# Fitting a nanobody to a dimethyladenosine transferase

A lone arginine sits among aromatic and aliphatic side chains at this site on the target, a dimethyladenosine transferase from Actinomycetota. The binder is a nanobody. All structures and outcomes here are computed from models of the interface, not measured.

Target sequence: MSTDRVSVTRTIPAPADRIFAVLADPARHAEIDGSGTVTAARGGSRTLRQGDSFGMDMRWGLRYATRNEVVELEPDRVIAWRTLAPFPLRLLFTGRTWRYDLRPVEGGTQVTETWDVSTEAPLGRPAVRRLADSTRRSMERTLERLEAVVADGHQR

Starting nanobody: EVQLVESGGGTVQPGGSLRLSCEVSGTGFGLAALGWDRQAPGKQRELVATIFLPGTTVYADSVKGRFAISRDKDKNTVYLEMNNLKPEDTAVYYCDVYFLNENGVFKADSWGQGTQVTVSS

Folding the sequences together gives this model.
Amino acid sequence: MSTDRVSVTRTIPAPADRIFAVLADPARHAEIDGSGTVTAARGGSRTLRQGDSFGMDMRWGLRYATRNEVVELEPDRVIAWRTLAPFPLRLLFTGRTWRYDLRPVEGGTQVTETWDVSTEAPLGRPAVRRLADSTRRSMERTLERLEAVVADGHQR
Amino acid sequence: EVQLVESGGGTVQPGGSLRLSCEVSGTGFGLAALGWDRQAPGKQRELVATIFLPGTTVYADSVKGRFAISRDKDKNTVYLEMNNLKPEDTAVYYCDVYFLNENGVFKADSWGQGTQVTVSS
Repeated sequence: MSTDRVSVTRTIPAPADRIFAVLADPARHAEIDGSGTVTAARGGSRTLRQGDSFGMDMRWGLRYATRNEVVELEPDRVIAWRTLAPFPLRLLFTGRTWRYDLRPVEGGTQVTETWDVSTEAPLGRPAVRRLADSTRRSMERTLERLEAVVADGHQR
Repeated sequence: EVQLVESGGGTVQPGGSLRLSCEVSGTGFGLAALGWDRQAPGKQRELVATIFLPGTTVYADSVKGRFAISRDKDKNTVYLEMNNLKPEDTAVYYCDVYFLNENGVFKADSWGQGTQVTVSS
């Protein structure tokens, strides 16, 4: 029984390449972020590739930054990254994984967003698991916002 | 809103002891760790000690065996007991708060003024 993965799925009426372009550009993440904490990408607009690192400026009552590493990327089909914890936190928090799978379907693209806690170190997992319900709600909101962003088809 | 209030600093002779405290208020969910860093004049801020929930501790090599970090769960207070103080321990000491949320684990910026520790002969 895996309680370490949360997935949400939405069929978005847009081609996979349009959806992927938003997901693969960190500068677009603030537009779709369902958590309400992402404010900007560090380093501006670009298309991510496998193994790239990217940073995000964040606000959650306090300002902070994240560093992420792309761990899997298949153009127009999959993008996944792992959020890196700074030292000394990485001793217990080795990084959970965010993943997007895009599957072409009639009428659009089926987008599955997955939050995977199993990539955390065993001692850190219980604390991260407590976030599952709130994270699911944020993930659902992210897919809603992603649909809205790609429906506004003049944006690049 | 998170607020940090550091206290307990002062001037001591080499070999002396001090106990720092930091009260953390306005915090919410996802507290992951508490700690201390310090900054001496003209130097970069450096990590001193961290206590993770549920209790694991990490220390900088320069303070191992001399400093001890602890916390009081009931008051959201973290302490740093500093023993056998040396002139190189002279610095402003800052309390650190580390949070956990769905996006990651992160260090909050310090909101306190820090507390001065001066070790002089």

Numbering runs sequentially along each chain, without an antibody scheme. Each mutant is compared with the parent sequence, the best design up to that point.

## N101Y/G104A

In the binder's CDR3, Asn101 hydrogen-bonds to target Tyr64 and Arg96, while Gly104 grazes Thr83 and Arg96. What do tyrosine and alanine do here?

Computed binding is about level, so the parent sequence stays. Tyr101 trades the Tyr64 bond for contact with target Thr37 and Trp60, and Ala104 meets Tyr64. Gains and losses may cancel.

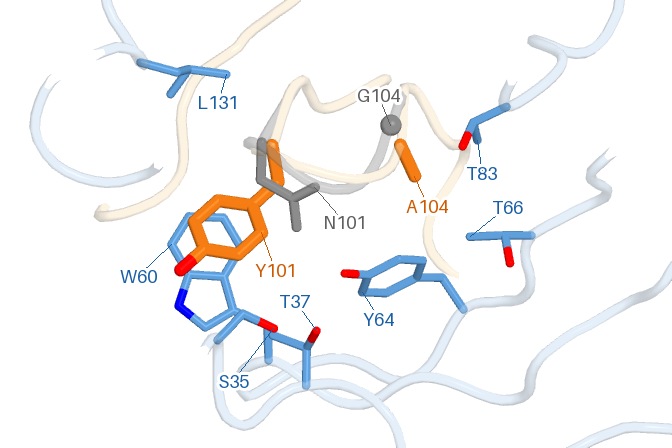
N101Y/G104A, with old side chains gray, new ones orange, and target residues including Thr37, Trp60 and Tyr64 blue. The close-ups each come from a single predicted structure, whose polar contacts are dashed; only those that persist from model to model count as bonds in the text.

## V105T

CDR3's Val105 rests against target Leu89 and Phe93. What if one methyl becomes a hydroxyl?

Predicted affinity rises, and V105T is kept. Threonine preserves those contacts and hydrogen-bonds to target Arg96, probably suiting a spot where hydrophobic surface borders a charge.

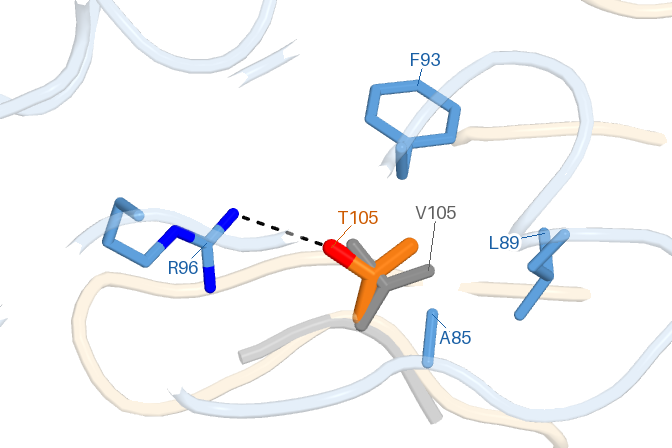
V105T with target Ala85, Leu89, Phe93 and Arg96.

## F106Y

CDR3's Phe106 lies against target Trp60 and Tyr64. How does a hydroxyl on this ring fare?

It is predicted to diminish binding and is dropped. Tyr106 keeps Tyr64 but loses Trp60, and its hydroxyl may give up water without finding a partner.

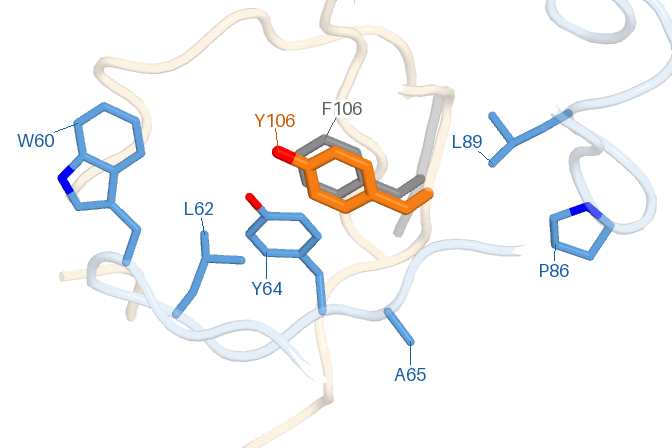
F106Y with target Trp60, Leu62 and Tyr64.

## L100S

CDR3's Leu100 nestles between target Phe93 and the helical Ala127, Val128 and Leu131. What happens with serine?

Computed binding goes down sharply, so leucine stays. The mutant cannot be placed reliably on the target, leaving no contacts to inspect. A small polar residue presumably leaves this hydrophobic patch uncovered.

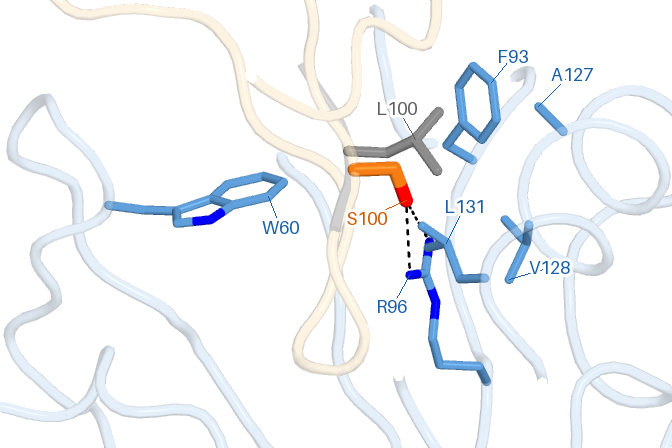
L100S with target Phe93, Ala127, Val128 and Leu131.

## P54T/T56V/G104A

CDR2's Pro54 and Thr56 touch target Leu92, and binder Gly104 makes a backbone hydrogen bond to target Arg96. What follows from threonine, valine and alanine, respectively?

This mutant is more likely to bind, by the model, and becomes the parent sequence. Both CDR2 positions still touch Leu92, while Ala104 loses the bond and only brushes its neighbors. Valine may suit the hydrophobic leucine, but no mutation can be credited alone.

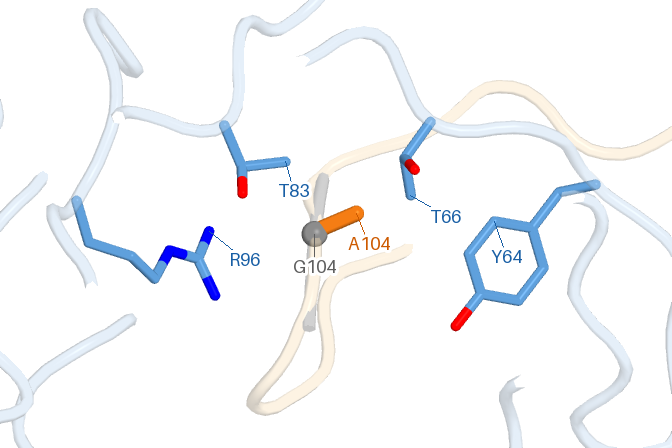
G104A with target Tyr64, Thr66, Thr83 and Arg96.

## F29S/F52I/E102N

CDR1's Phe29 touches the target's Trp60 loop, and CDR2's Phe52 covers target Leu89, Leu92 and Phe93. CDR3's Glu102 hydrogen-bonds to target Ser138, with backbone bonds to Arg96 and Trp115. What if all three shrink?

Predicted affinity falls, and none is kept. Ser29 has no stable contact, Ile52 reaches only Leu92, and Asn102 keeps the backbone bonds but loses Ser138. Any of these losses could contribute.

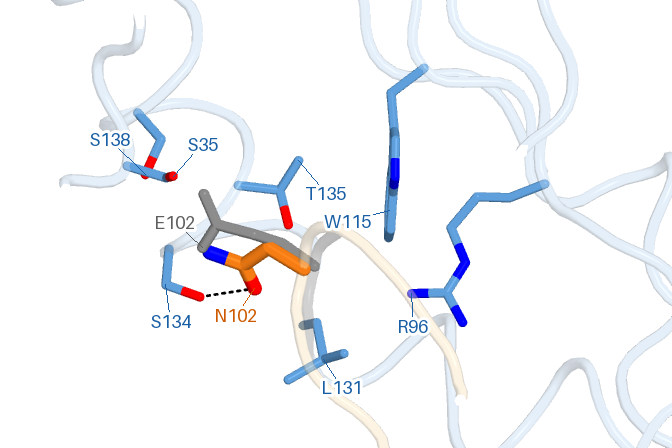
E102N with target Arg96, Trp115, Thr135 and Ser138.

## A32V/F99L

CDR1's Ala32 touches target Phe93, and CDR3's Phe99 touches target Leu62. How do a larger valine and a smaller leucine compare?

The pair is predicted to boost binding and is carried forward. Val32 stays on Phe93, Leu99 only skims Leu62, and binder Glu102 loses its backbone bond to target Trp115. These contacts do not explain the gain.

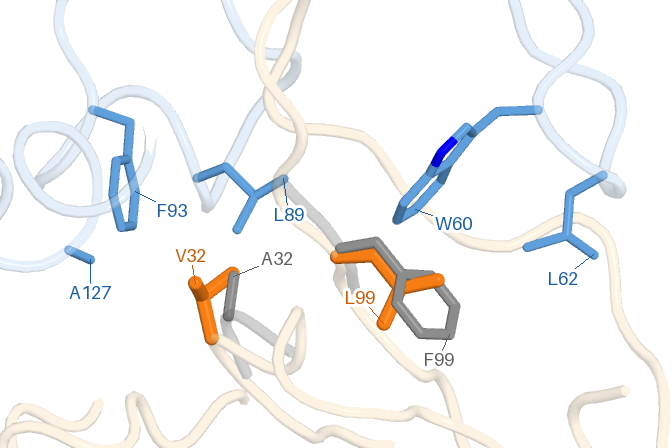
A32V/F99L with target Trp60, Leu62 and Phe93.

## N101Q

Binder Asn101 now touches target Trp60 besides bonding to Tyr64 and Arg96. Does a longer amide matter?

Predicted affinity hardly moves, and the parent sequence stands. Gln101 keeps Trp60 and the backbone bond to Arg96 but loses the Tyr64 bond, suggesting that this one is dispensable.

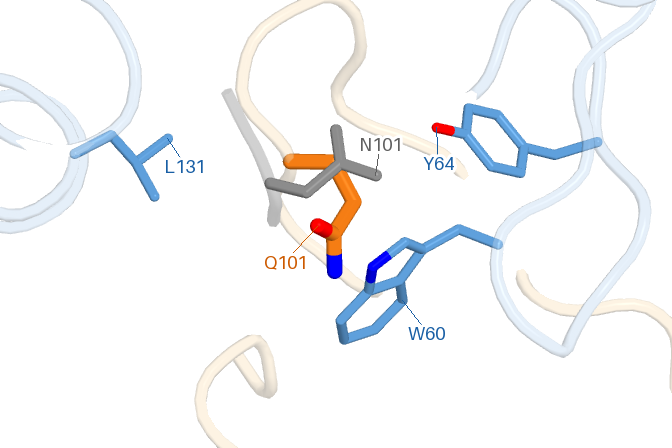
N101Q with target Trp60, Tyr64 and Leu131.

## V32I/T54Y/E102H

Binder Val32 and Thr54 touch target Phe93 and Leu92, respectively, while Glu102 hydrogen-bonds to target Ser134 and Ser138. What does more bulk at each position do?

Computed binding goes down, and the mutant is set aside. Ile32 keeps Phe93, and Tyr54 adds a bond to the backbone of target Leu123. His102 leaves the helical serines for target Ser35, which binder Asn103 loses. Disturbing this polar network may outweigh the additions.

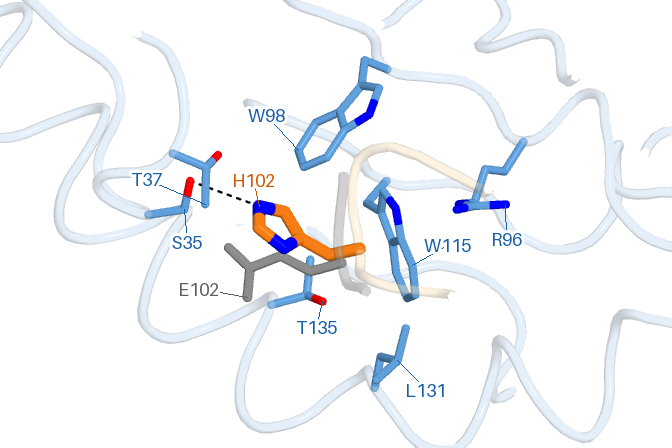
E102H with target Ser35, Trp98, Trp115 and Thr135.

## F29M

Binder Phe29 has no lasting target contact in the current parent sequence. What does flexible methionine change?

Computed binding is essentially unchanged, so phenylalanine remains. Met29 merely grazes target Arg130, consistent with a peripheral position.

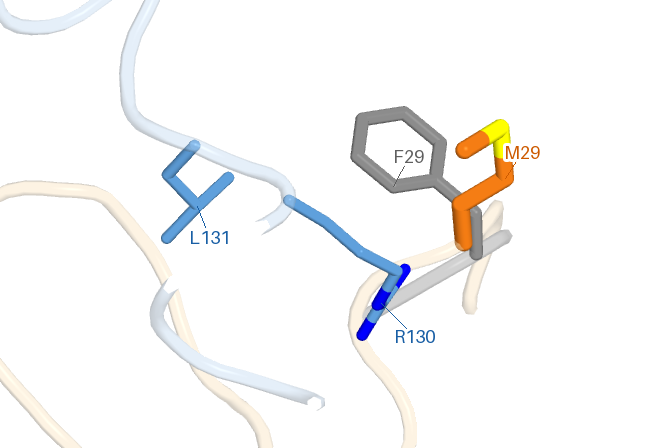
F29M with target Arg130 and Leu131.

## L100M/N103H

Binder Leu100 sits against target Ala127, Val128 and Leu131, while Asn103 hydrogen-bonds to target Ser35 and Thr37. How do methionine and histidine fare?

By the model, this mutant is less likely to bind, and it is dropped. Met100 adds target Phe93, while His103 loses Thr37 but gains bonds to target Asp33, Thr83 and Arg96. The longer contact list does not explain the decline, though histidine may fit less comfortably.

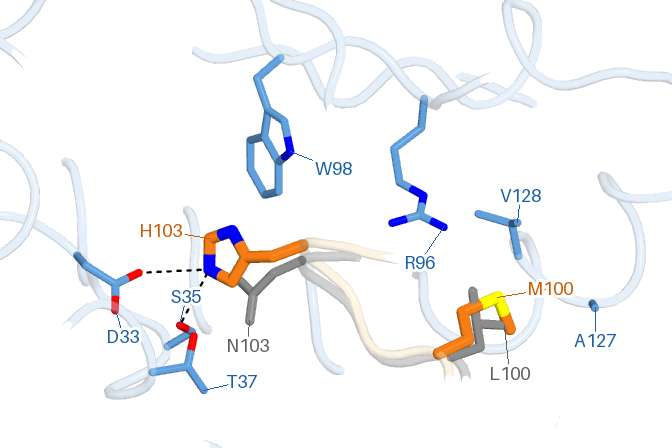
L100M/N103H with target Asp33, Ser35, Thr37, Ala127 and Val128.

## V32H/A104D

Binder Val32 leans on target Phe93, and Ala104 on target Tyr64. What comes of histidine and aspartate here?

Predicted affinity falls steeply, and neither is kept. His32 still meets Phe93 and Asp104 hydrogen-bonds to target Tyr64, Thr83 and Arg96, but framework and CDR2 contacts with target Phe87, Pro88 and Leu89 are lost. Burying polar groups, particularly a charge, may cost more than the bonds repay.

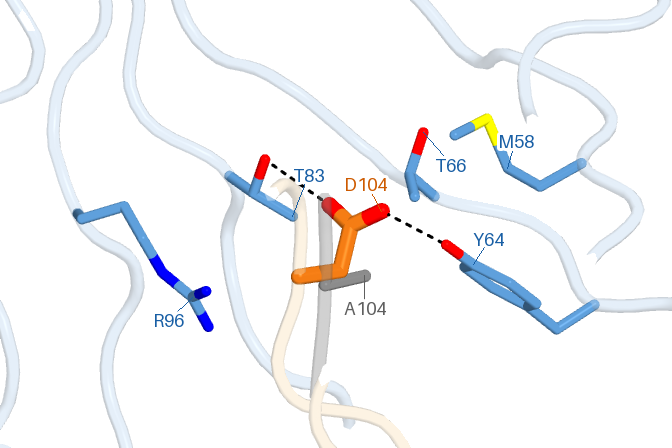
A104D with target Tyr64, Thr83 and Arg96.

## N101F

Binder Asn101 still touches target Trp60 and bonds to Tyr64 and Arg96. What does phenylalanine do in its place?

Computed binding goes up, and N101F joins the parent sequence. The ring lies against both Trp60 and Tyr64, and the backbone bond to Arg96 survives. Engaging both aromatics probably helps: neither glutamine nor tyrosine, tried alongside G104A in an earlier background, did so.

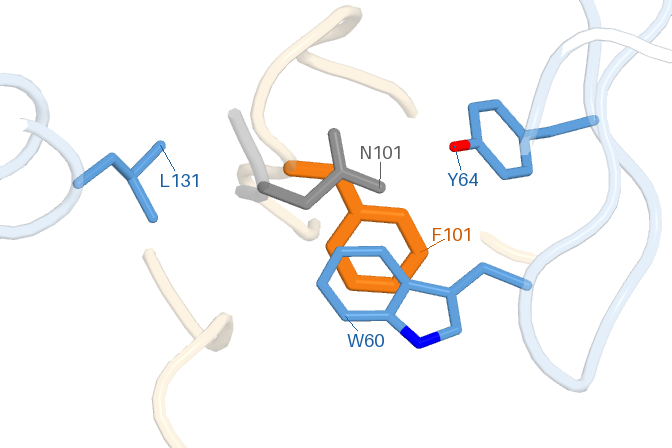
N101F with target Trp60, Tyr64 and Leu131.

## Y98F/F106Q

CDR3's Tyr98 contacts target Pro88 and Leu89, and Phe106 contacts target Leu62 and Tyr64. What if the first loses its hydroxyl and the second becomes an amide?

The pair is predicted to diminish binding and is discarded. Phe98 loses Pro88, while Gln106 exchanges Leu62 for target Pro86 and a bond to the Ala65 backbone. Lost packing at either position could be responsible.

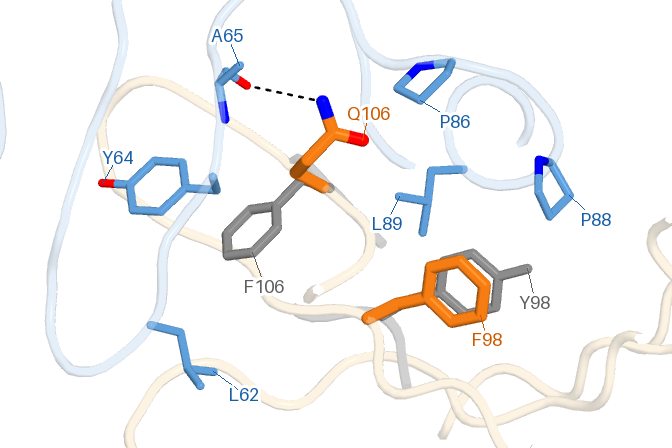
Y98F/F106Q with target Leu62, Tyr64, Ala65 and Pro88.

## K107S

CDR3's Lys107 lightly brushes target Leu89. Does serine make a difference?

Predicted affinity falls, so lysine stays. Ser107 brushes Leu89 too, and the contacts offer no explanation.

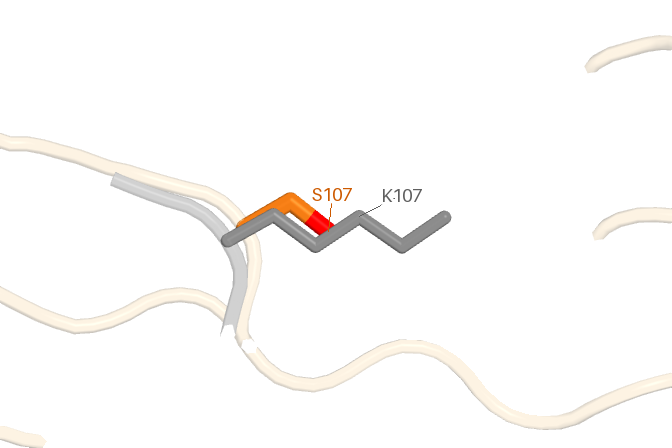
K107S, with no target residue near enough to draw.

## F52W/L100I

Binder Phe52 covers target Leu89, Leu92 and Phe93, and Leu100 meets target Ala127, Val128 and Leu131. How do a larger ring and a differently branched chain compare?

The mutant is far less likely to bind, by the model, and is rejected. Both positions keep their partners and Ile100 adds Phe93, yet binder Val56, Val58 and Phe101 lose target Leu92, Leu91 and Tyr64, respectively. The new shapes may shift how the nanobody sits.

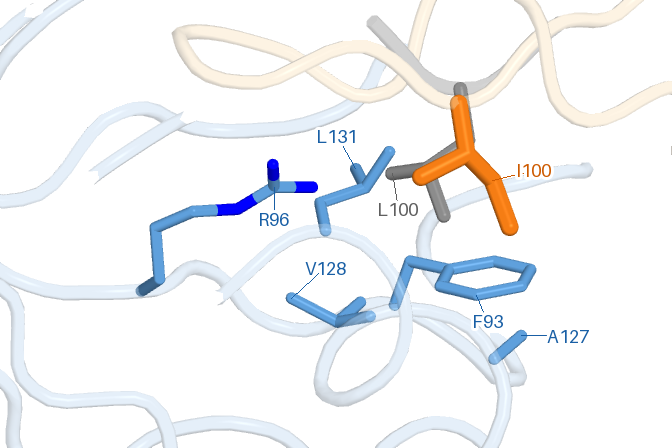
L100I with target Phe93, Ala127, Val128 and Leu131.

## T50M/L99W

CDR2's Thr50 touches target Pro88, and binder Leu99 skims target Leu62. What do larger hydrophobic residues bring?

Computed binding goes down, leaving the parent sequence in place. Met50 keeps Pro88 and Trp99 reaches target Trp60 and Leu62, but binder Leu47, Val58 and Tyr98 lose contacts with the target's Phe87 to Leu91 stretch. The added bulk may displace them.

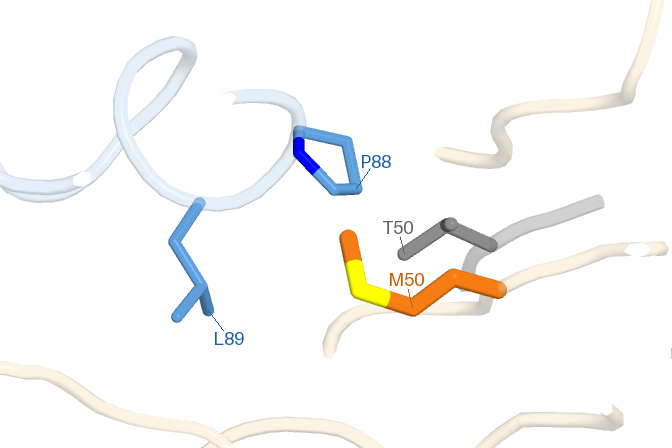
T50M with target Pro88 and Leu89.

## The resulting design: A32V/P54T/T56V/F99L/N101F/G104A/V105T

The best design overall is the parent sequence reached with N101F. Its modelled interface is confident, and its predicted binding is far better than at the start.

Final nanobody: EVQLVESGGGTVQPGGSLRLSCEVSGTGFGLVALGWDRQAPGKQRELVATIFLTGVTVYADSVKGRFAISRDKDKNTVYLEMNNLKPEDTAVYYCDVYLLFENATFKADSWGQGTQVTVSS

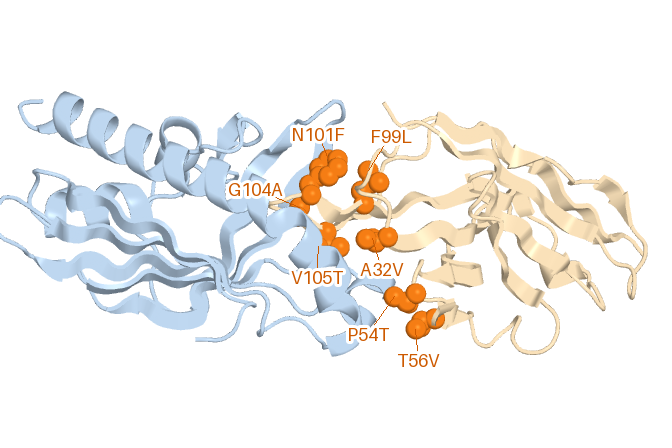
The final complex, with the target pale blue, the binder pale orange, and side chains that differ from the start as orange spheres.

## What this target wants from a binder

The predictions favor a CDR3 that pairs hydrophobic packing with well-placed polar groups. Leucine at 100 fits the target helix bearing Ala127, Val128 and Leu131, while phenylalanines at 101 and 106 cover target Trp60, Leu62 and Tyr64. Binder Glu102 bonds to target Ser134 and Ser138, Asn103 to Ser35 and Thr37, and Thr105 to Arg96. Only the gains from V105T and N101F were isolated; the preferences at 102 and 103 rest on combined mutations.

Along the target's Phe87 to Phe93 stretch, the models favor binder Phe52 and Tyr98 supported by modest side chains such as Val32, Thr50 and Val56. They also favor keeping Lys107, for unclear reasons.

They argue against serine at binder position 100 and added polarity at 106 and, less certainly, against charge at 104 or extra bulk in CDR2. Additional contacts alone do not ensure better predicted binding, especially when existing packing is disturbed.